A tyrosine, with its broad aromatic ring, sits on a helix of our target, a bacterial NadR/Ttd14 AAA domain-containing protein, amid hydrophobic and charged neighbours. What should an 81-residue helical minibinder offer such a surface?

Target: MIIVNLFGAPGSGKSTGAAYIFSQLKMLGVDAELVTEFAKDKVWENNTEVLNNQTYVFGKQHFRISRCADKVDVIVTDSPLLLSAIYNHSELLGEEFNDLVAKIFKSYNSVNYFISRSKPYNPNGRLQTENESDGIADEIKTLLGRYDVKYTEVSGNTVGYDKIVEDVYRICR

Starting binder: GLRAAVEALKANPGSIELILRIAEAIILELIALRKEGSEEARREFQEALATNQRYAGVLDDREDTGMPPEEFARRVDEATS

Structure prediction before any mutation:
């Protein structure tokens, strides 16, 4: 089983790319599953404390990967487990949580891609500005470097996504 | 700790604060066990990881089924025992 992790800042196209790659792999006969960012619990939908709590968020995201890890050949995700280390702002948890997240992330056999924005940033329906999105992209690359995670950078368009499909299909064959 | 938070949840099954406290307690246990490195700590780490996954599963089941609060608290108690 292989996890295809799509890293990228808001507006990079990683969610669209994940859906595209998943669909293409399924049409090629690959036993694949798509794991996206978990949907808000209806009980919690107006409570930002829950959504910003990385012990809760990480636990839910890890479960969503783990529950299908022994049932498919490929998981495609736009929400790699390592991203919880980016969003961890807790002084209580500190870097020890980030190291735990990295340990669990590395327990899976994965291939990693960084999705570069291929079009001008569109802020409609997004919380981040173009500068904030570019800042997040830099933080992700720093995190990947910190934990020695190798990745391939591709464009957030069908050219980049088709390269990922070809790479993953070759690994599965 | 984890047991105290779970018992408190049984008395107040709708508490968002206790749900987050349980998540935190399990993660802090995982952090501590990761650092120890003994064979026993590695086994306990895997057990705590399984507990966290069972807990997350109960959270998802609640979201999917609209589970009553008292049933939710019972399922959490089972998942974390």
């Amino acid at each position: 089983m292989i996890i295809v992790n799509l890293f990228g800042a808001p507006g990079s196209g990683k969610s669209t790319g994940a859906a595209y790659i998943f669909s293409q792999l399924k049409m090629l006969g690959v036993d694949a599953e798509l794991v996206t960012e978990f949907a808000k619990d209806k009980v919690w939908e107006n409570n930002t404390e829950v959504l910003n709590n990385q012990t809760y968020v990480f636990g839910k995201q890890h479960f969503r990967i783990s529950r299908c890890a022994d049932k498919v050949d490929v998981i495609v995700t736009d929400s790699p487990l390592l991203l919880s280390a980016i969003y961890n702002h807790s002084e209580l948890l500190g870097e020890e949580f980030n190291d735990l997240v990295a340990k669990i992330f590395k327990s899976y056999n994965s291939v990693n891609y960084f999705i570069s924005r291929s079009k001008p940033y569109n802020p409609n329906g997004r919380l981040q500005t173009e500068n904030e999105s570019d800042g997040i992209a830099d933080e992700i690359k720093t995190l990947l470097g910190r934990y020695d995670v190798k990745y391939t950078e591709v464009s957030g368009n069908t050219v980049g996504y088709d390269k990922i499909v070809e790479d993953v299909y070759r690994i599965c064959r | 700790g984890l047991r105290a938070a779970v018992e408190a949840l049984k008395a107040n099954p709708g508490s968002i604060e206790l749900i987050l406290r349980i998540a935190e307690a399990i993660i802090l246990e995982l952090i501590a066990l990761r650092k120890e490195g003994s064979e026993e700590a590695r086994r306990e780490f895997q057990e705590a990881l399984a507990t966290n996954q069972r807990y997350a599963g109960v959270l998802d089941d609640r979201e999917d089924t609209g589970m009553p609060p008292e049933e939710f608290a019972r399922r959490v108690d089972e998942a974390t025992s």

All structures and outcomes here are computed predictions, untested by experiment. Mutated residues belong to the binder and their contact partners to the target. The starting binder is our first lead.

## Candidate 1

Problem: Gln53, on binder helix 3, hydrogen-bonds to His62 and Ser66. What does Gln53Phe do?

Solution: Predicted affinity is far lower, with no reliable pose. A bulky ring unable to form those bonds probably suits this polar spot poorly.

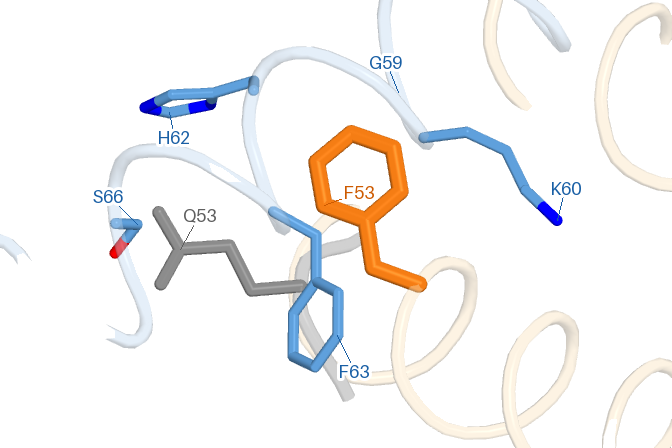
Gln53Phe overlaid on the lead's pose near target His62 and Ser66, with the old side chain gray, the new orange and the target blue. Here and below, any dashes link polar atoms that lie close in one sampled model; a bond that most other predictions lack is treated as absent in the text.

## Candidate 2

Problem: Asp60 forms salt bridges with Lys60, Arg64 and Arg67, while binder Asp64 and Thr80 lack steady partners. How does Asp60Gln+Asp64Glu+Thr80Ser fare?

Solution: It underperforms badly in silico, and its placement is uncertain. Losing an acid beside a basic patch is a plausible cause, though not isolated.

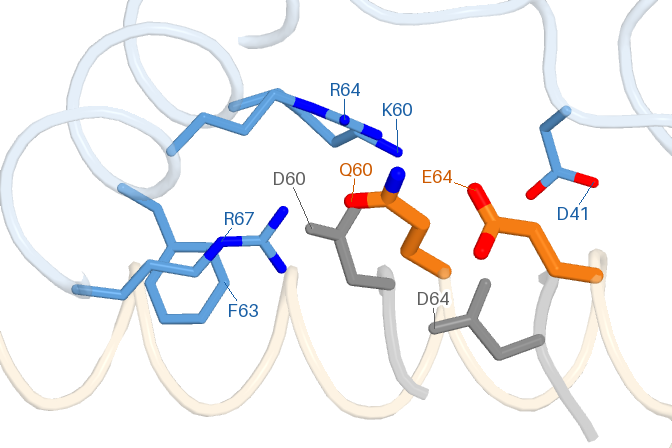
Asp60Gln+Asp64Glu overlaid on the lead's pose near target Lys60, Arg64 and Arg67.

## Candidate 3

Problem: Leu30 and Phe45 both rest on Leu100, and Gln53 bonds to His62 and Ser66. What about Leu30Phe+Phe45Leu+Gln53Ile?

Solution: By the model, binding is far less likely, and no clear pose emerges. Position 53 again loses its amide, but any of the three mutations may contribute.

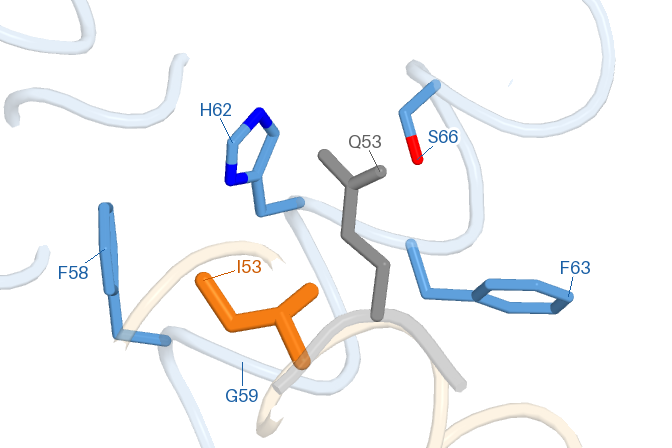
Gln53Ile beside target His62, Phe63 and Ser66.

## Candidate 4

Problem: Leu30 touches Leu100, Lys35 pairs with Glu96, and Phe45 covers Leu100 and Lys103. What follows from Leu30Phe+Lys35Arg+Phe45Gln?

Solution: The modelled interaction gets much weaker. Phe30 and Arg35 keep the old partners, but Gln45 holds none, and binder Ile31 leaves Leu100. Thinner hydrophobic cover may be responsible.

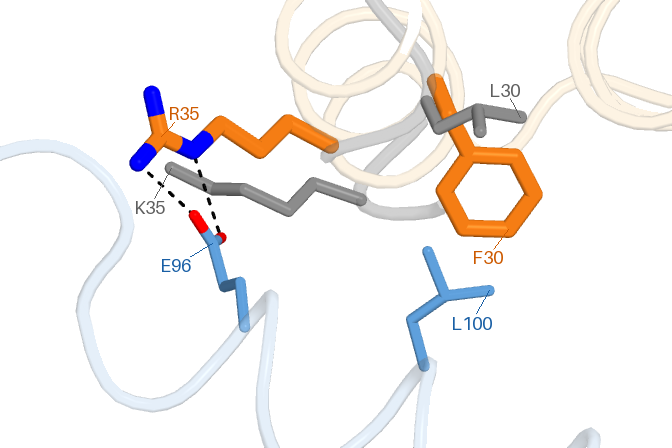
Lys35Arg+Leu30Phe near target Glu96 and Leu100, with the old binder overlaid on the new pose.

## Candidate 5

Problem: Ile16 meets Trp44, Phe45 meets Leu100 and Lys103, and Leu49 meets His62. How does Ile16Phe+Phe45Met+Leu49Met compare?

Solution: It is expected to reduce affinity sharply, and gives no dependable pose. All three positions stay hydrophobic, so shape presumably matters too.

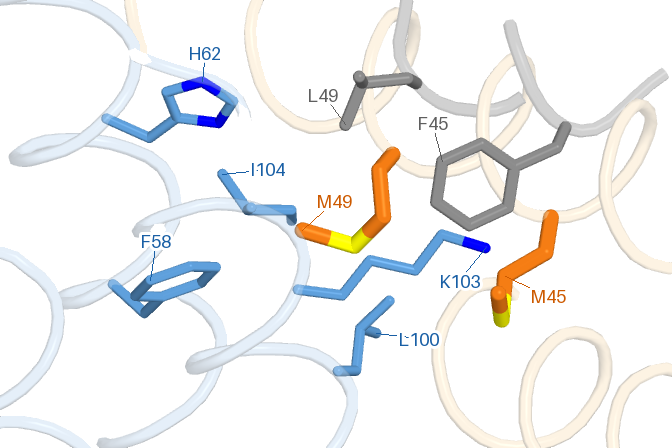
Phe45Met+Leu49Met near target His62, Leu100 and Lys103.

## Candidate 6

Problem: Asp60 lies against Phe63 and pairs with Lys60, Arg64 and Arg67. What does one more methylene, Asp60Glu, do?

Solution: Predicted affinity is higher, and this becomes the current lead. Glu60 keeps Phe63 and Lys60 but drops both arginines, while binder Glu63 gains a hydrogen bond to Tyr56. The longer acid may fit more comfortably, though the contacts do not clearly explain the gain.

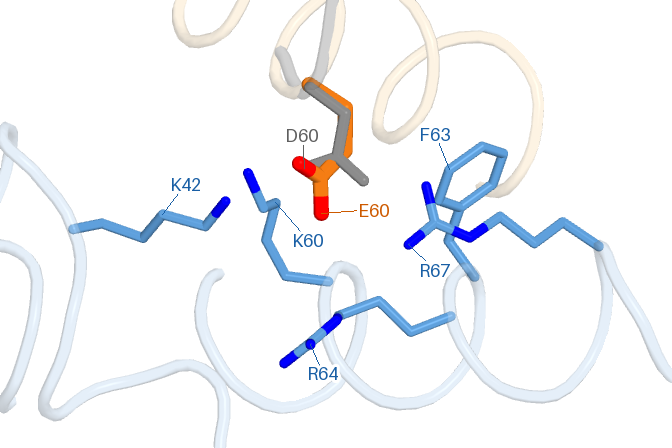
Asp60Glu among target Lys60, Phe63, Arg64 and Arg67.

## Candidate 7

Problem: Leu20, on helix 2, contacts Glu49, Val50, Asn53 and Tyr56. What comes of Leu20Phe?

Solution: Predicted affinity is about the same, so the current lead stays. The ring touches only target Asn53 and Tyr56, perhaps trading breadth for aromatic contact.

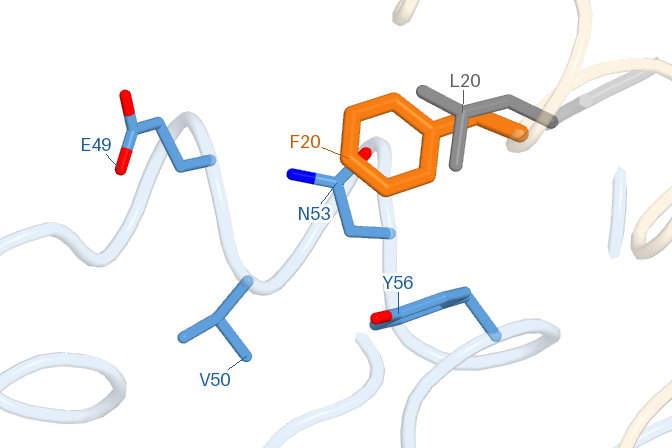
Leu20Phe beside target Glu49, Val50, Asn53 and Tyr56.

## Candidate 8

Problem: Lys35, on helix 2, forms a salt bridge with Glu96. How does Lys35Asn fare?

Solution: The modelled interaction hardly changes, and the mutation is not kept. Asn35 has no steady partner, but binder Arg34 picks up Glu96. That shift may compensate, or the bridge may be worth little.

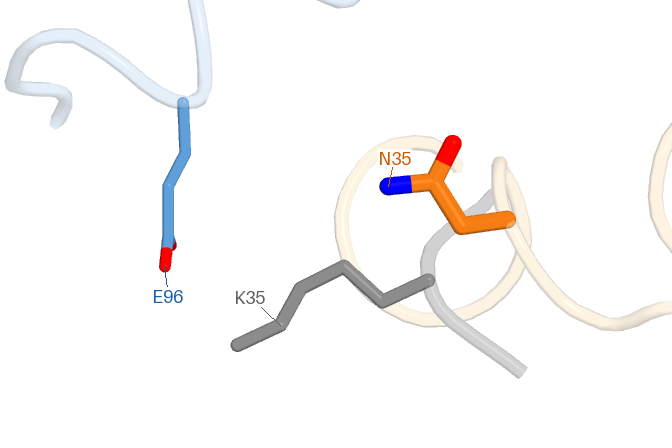
Lys35Asn beside target Glu96.

## Candidate 9

Problem: Leu20 and Ala23 both touch Tyr56, and Gly57 grazes Phe63. What happens with Leu20His+Ala23Leu+Gly57Tyr?

Solution: The model finds binding much less likely and cannot place the binder reliably. Enlarging two small residues may crowd the interface, though the histidine could also contribute.

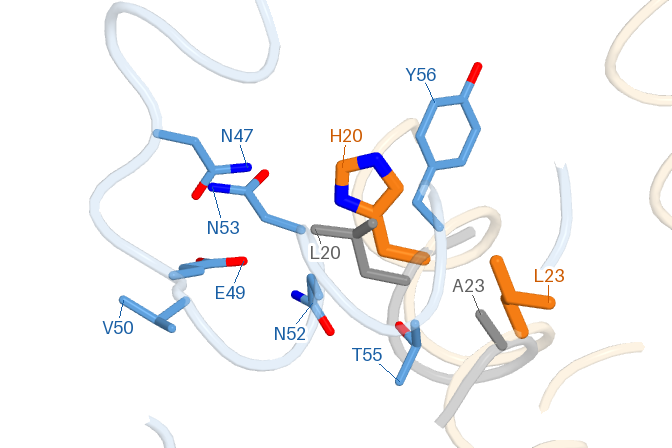
Leu20His+Ala23Leu near target Asn53, Thr55 and Tyr56.

## Candidate 10

Problem: Leu30 touches Leu100, Ile31 spans Glu96, Phe97 and Leu100, and Leu59 meets Tyr56 and Lys60. What of Leu30Gly+Ile31Glu+Leu59Met?

Solution: Predicted affinity is much lower, with no trustworthy pose. Glycine may loosen helix 2, and the new acid would face hydrophobic residues and a like charge.

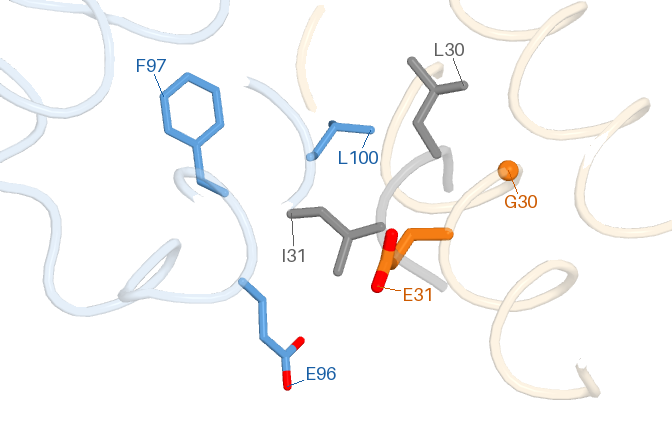
Ile31Glu+Leu30Gly overlaid on the lead's pose near target Glu96, Phe97 and Leu100.

## Candidate 11

Problem: Ile19 contacts Trp44 and Tyr56, Glu24 brushes Thr55 and Leu92, and Ile27 sits against Thr55, Phe97 and Leu100. What does Ile19Val+Glu24Leu+Ile27His do?

Solution: It underperforms heavily in silico, without a settled pose. Polar histidine in a hydrophobic patch is one suspect, but the three effects are entangled.

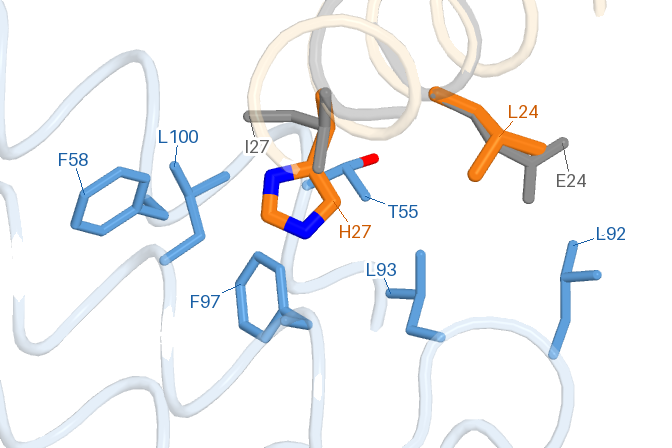
Ile27His+Glu24Leu overlaid on the lead's pose near target Thr55, Leu92 and Phe97.

## Candidate 12

Problem: Glu24 only skims Thr55 and Leu92. What does Glu24Leu do alone?

Solution: Predicted affinity is again far lower and the pose uncertain, so the previous loss need not come from histidine. Such light contacts do not explain the result.

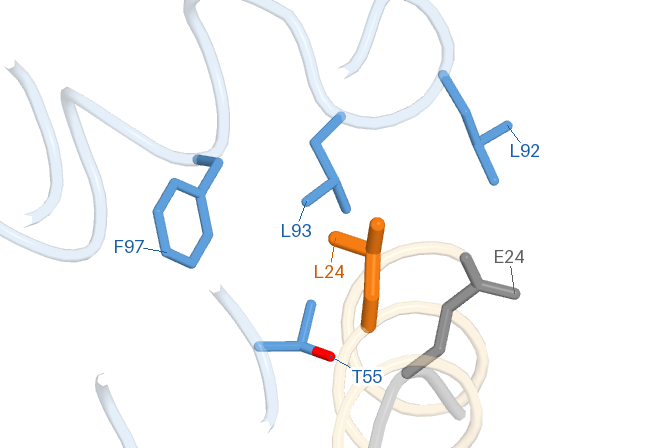
Glu24Leu overlaid on the lead's pose near target Thr55 and Leu92.

## Candidate 13

Problem: In the current lead, Leu20 touches Glu49, Val50, Asn53 and Tyr56, Arg34 pairs with Asp99 and touches Lys103, and Gln53 bonds to His62. How does Leu20Phe+Arg34Met+Gln53Asn compare?

Solution: It outperforms the current lead in silico and replaces it. Phe20 lies on target Val50, Asn53 and Tyr56, and Met34 on Asp99, Leu100 and Lys103. Binder Asn53 touches Phe63 and hydrogen-bonds to Ser66. Binder Ile27 also gains Phe58, and Phe45 gains Ile104. Leu20Phe alone is neutral, so the gain probably involves methionine's hydrophobic reach, the shorter amide, or both.

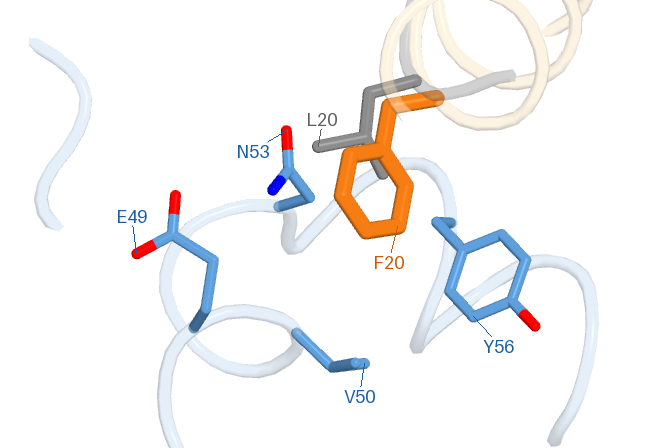
Leu20Phe near target Val50, Asn53 and Tyr56.

## Candidate 14

Problem: Ala56, on helix 3, rests on Phe63. What does Ala56Arg bring?

Solution: The modelled interaction gets far weaker. Arginine bonds to the backbone of Thr55 and Tyr56 and touches Gly59, Lys60 and Phe63, yet binder Ile27 loses Leu100. Confining a large cation beside a lysine may cost more than the new contacts repay.

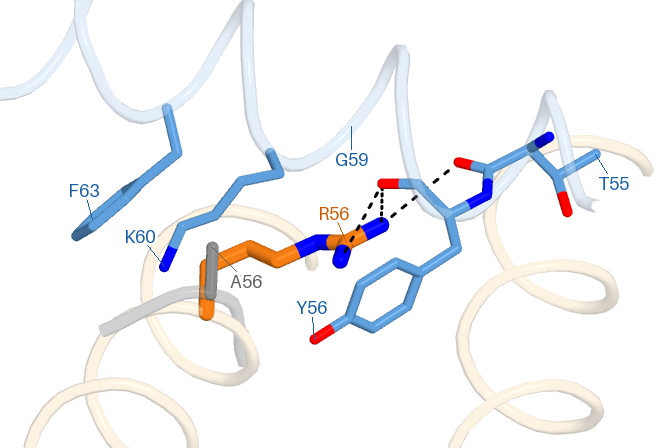
Ala56Arg among target Thr55, Tyr56, Lys60 and Phe63.

## Candidate 15

Problem: Phe20 covers target Val50, Asn53 and Tyr56. What follows from Phe20Glu?

Solution: It is expected to reduce affinity greatly. Glu20 hydrogen-bonds to target Asn53 but leaves Val50 and Tyr56. Leucine and phenylalanine both reach that tyrosine, suggesting that hydrophobic cover is what counts.

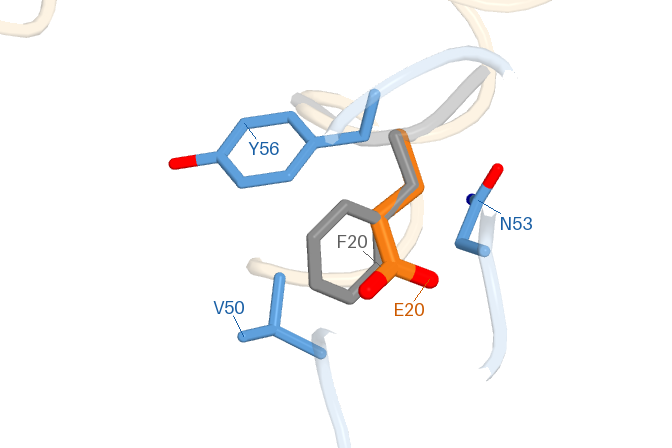
Phe20Glu beside target Val50, Asn53 and Tyr56.

## Candidate 16

Problem: Phe20 and Leu59 share Tyr56, Leu59 also meets Lys60, and Met34 spans Asp99, Leu100 and Lys103. What about Phe20Tyr+Met34Ile+Leu59Arg?

Solution: Binding is far less likely by the model, which finds no convincing pose. Arginine may repel target Lys60, though its effect is not isolated.

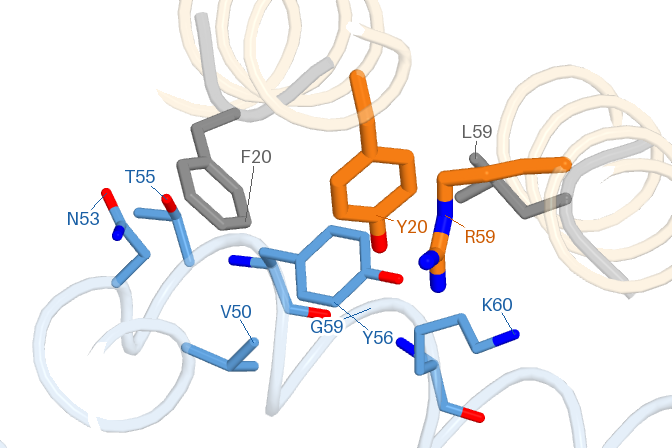
Phe20Tyr+Leu59Arg overlaid on the lead's pose near target Tyr56 and Lys60.

## Candidate 17

Problem: Phe20 covers target Val50, Asn53 and Tyr56, binder Asn53 bonds to Ser66, and Asp77, on helix 4, has no steady partner. How does Phe20Glu+Asn53Gln+Asp77Glu fare?

Solution: It underperforms in silico. Glu20 misses Tyr56, Gln53 returns to His62, and binder Ile27 and Phe45 lose Phe58 and Ile104, respectively. The contacts leave unclear why the loss is milder than with Phe20Glu alone.

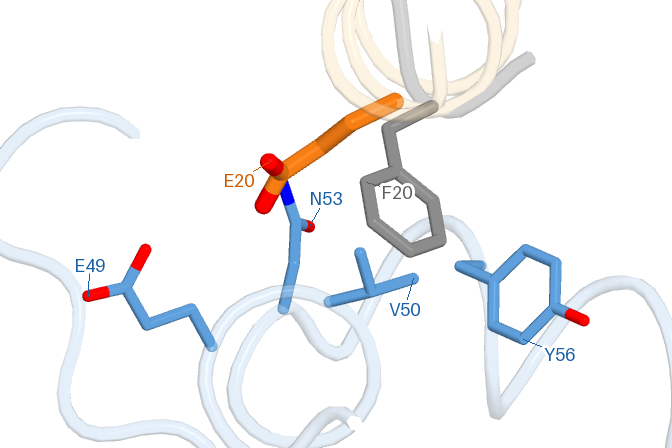
Phe20Glu near target Glu49, Val50, Asn53 and Tyr56.

## Candidate 18

Problem: Ala56 offers Phe63 a methyl group. What does Ala56Asp do?

Solution: Predicted affinity is lower. Asp56 touches Gly59 and Phe63, but binder Asn52 loses its hydrogen bond to the Gly59 backbone, and Phe45 loses Ile104. With both charges disfavored, this spot probably prefers something small and nonpolar.

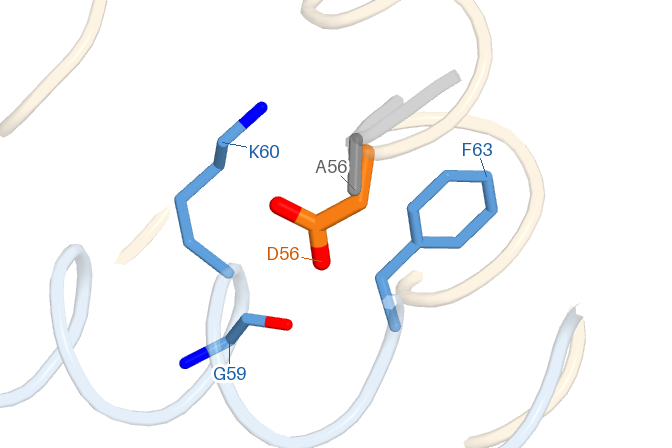
Ala56Asp beside target Gly59, Lys60 and Phe63.

## What the target wants

The best design is candidate 13, carrying Leu20Phe+Arg34Met+Gln53Asn+Asp60Glu. It far outperforms the start in silico, with a confidently modelled interface.

Final binder: GLRAAVEALKANPGSIELIFRIAEAIILELIALMKEGSEEARREFQEALATNNRYAGVLEDREDTGMPPEEFARRVDEATS

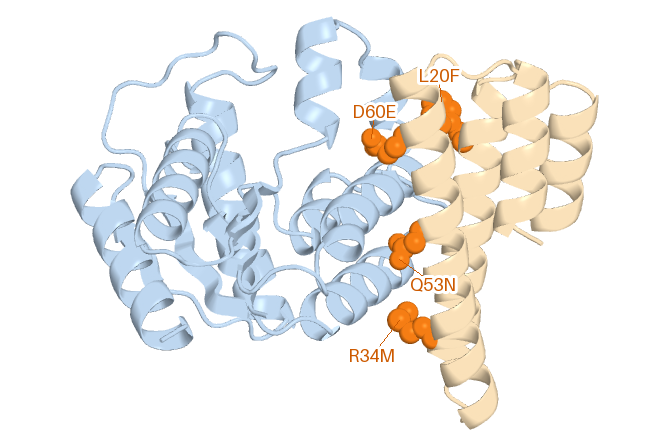
The final complex, with the target pale blue, the binder pale orange and the mutated side chains as orange spheres.

The predictions favor hydrophobic cover over two target patches. Around Tyr56, the binder supplies Ile19, Ala23, Leu59 and phenylalanine or leucine at 20. Around Phe97, Leu100 and Ile104, it supplies Ile27, Leu30, Ile31, Met34 and Phe45, although the evidence for these comes from combined mutations.

Along binder helix 3, they favor a hydrogen-bonding amide at 53, alanine at 56 against target Phe63, and glutamate at 60 facing target Lys60. On helix 2, the Lys35 salt bridge looks dispensable, whereas Glu24 is worth keeping despite its modest contact. The changes they disfavor are an acid at 20, leucine at 24, a bulky hydrophobic residue at 53 and either charge at 56.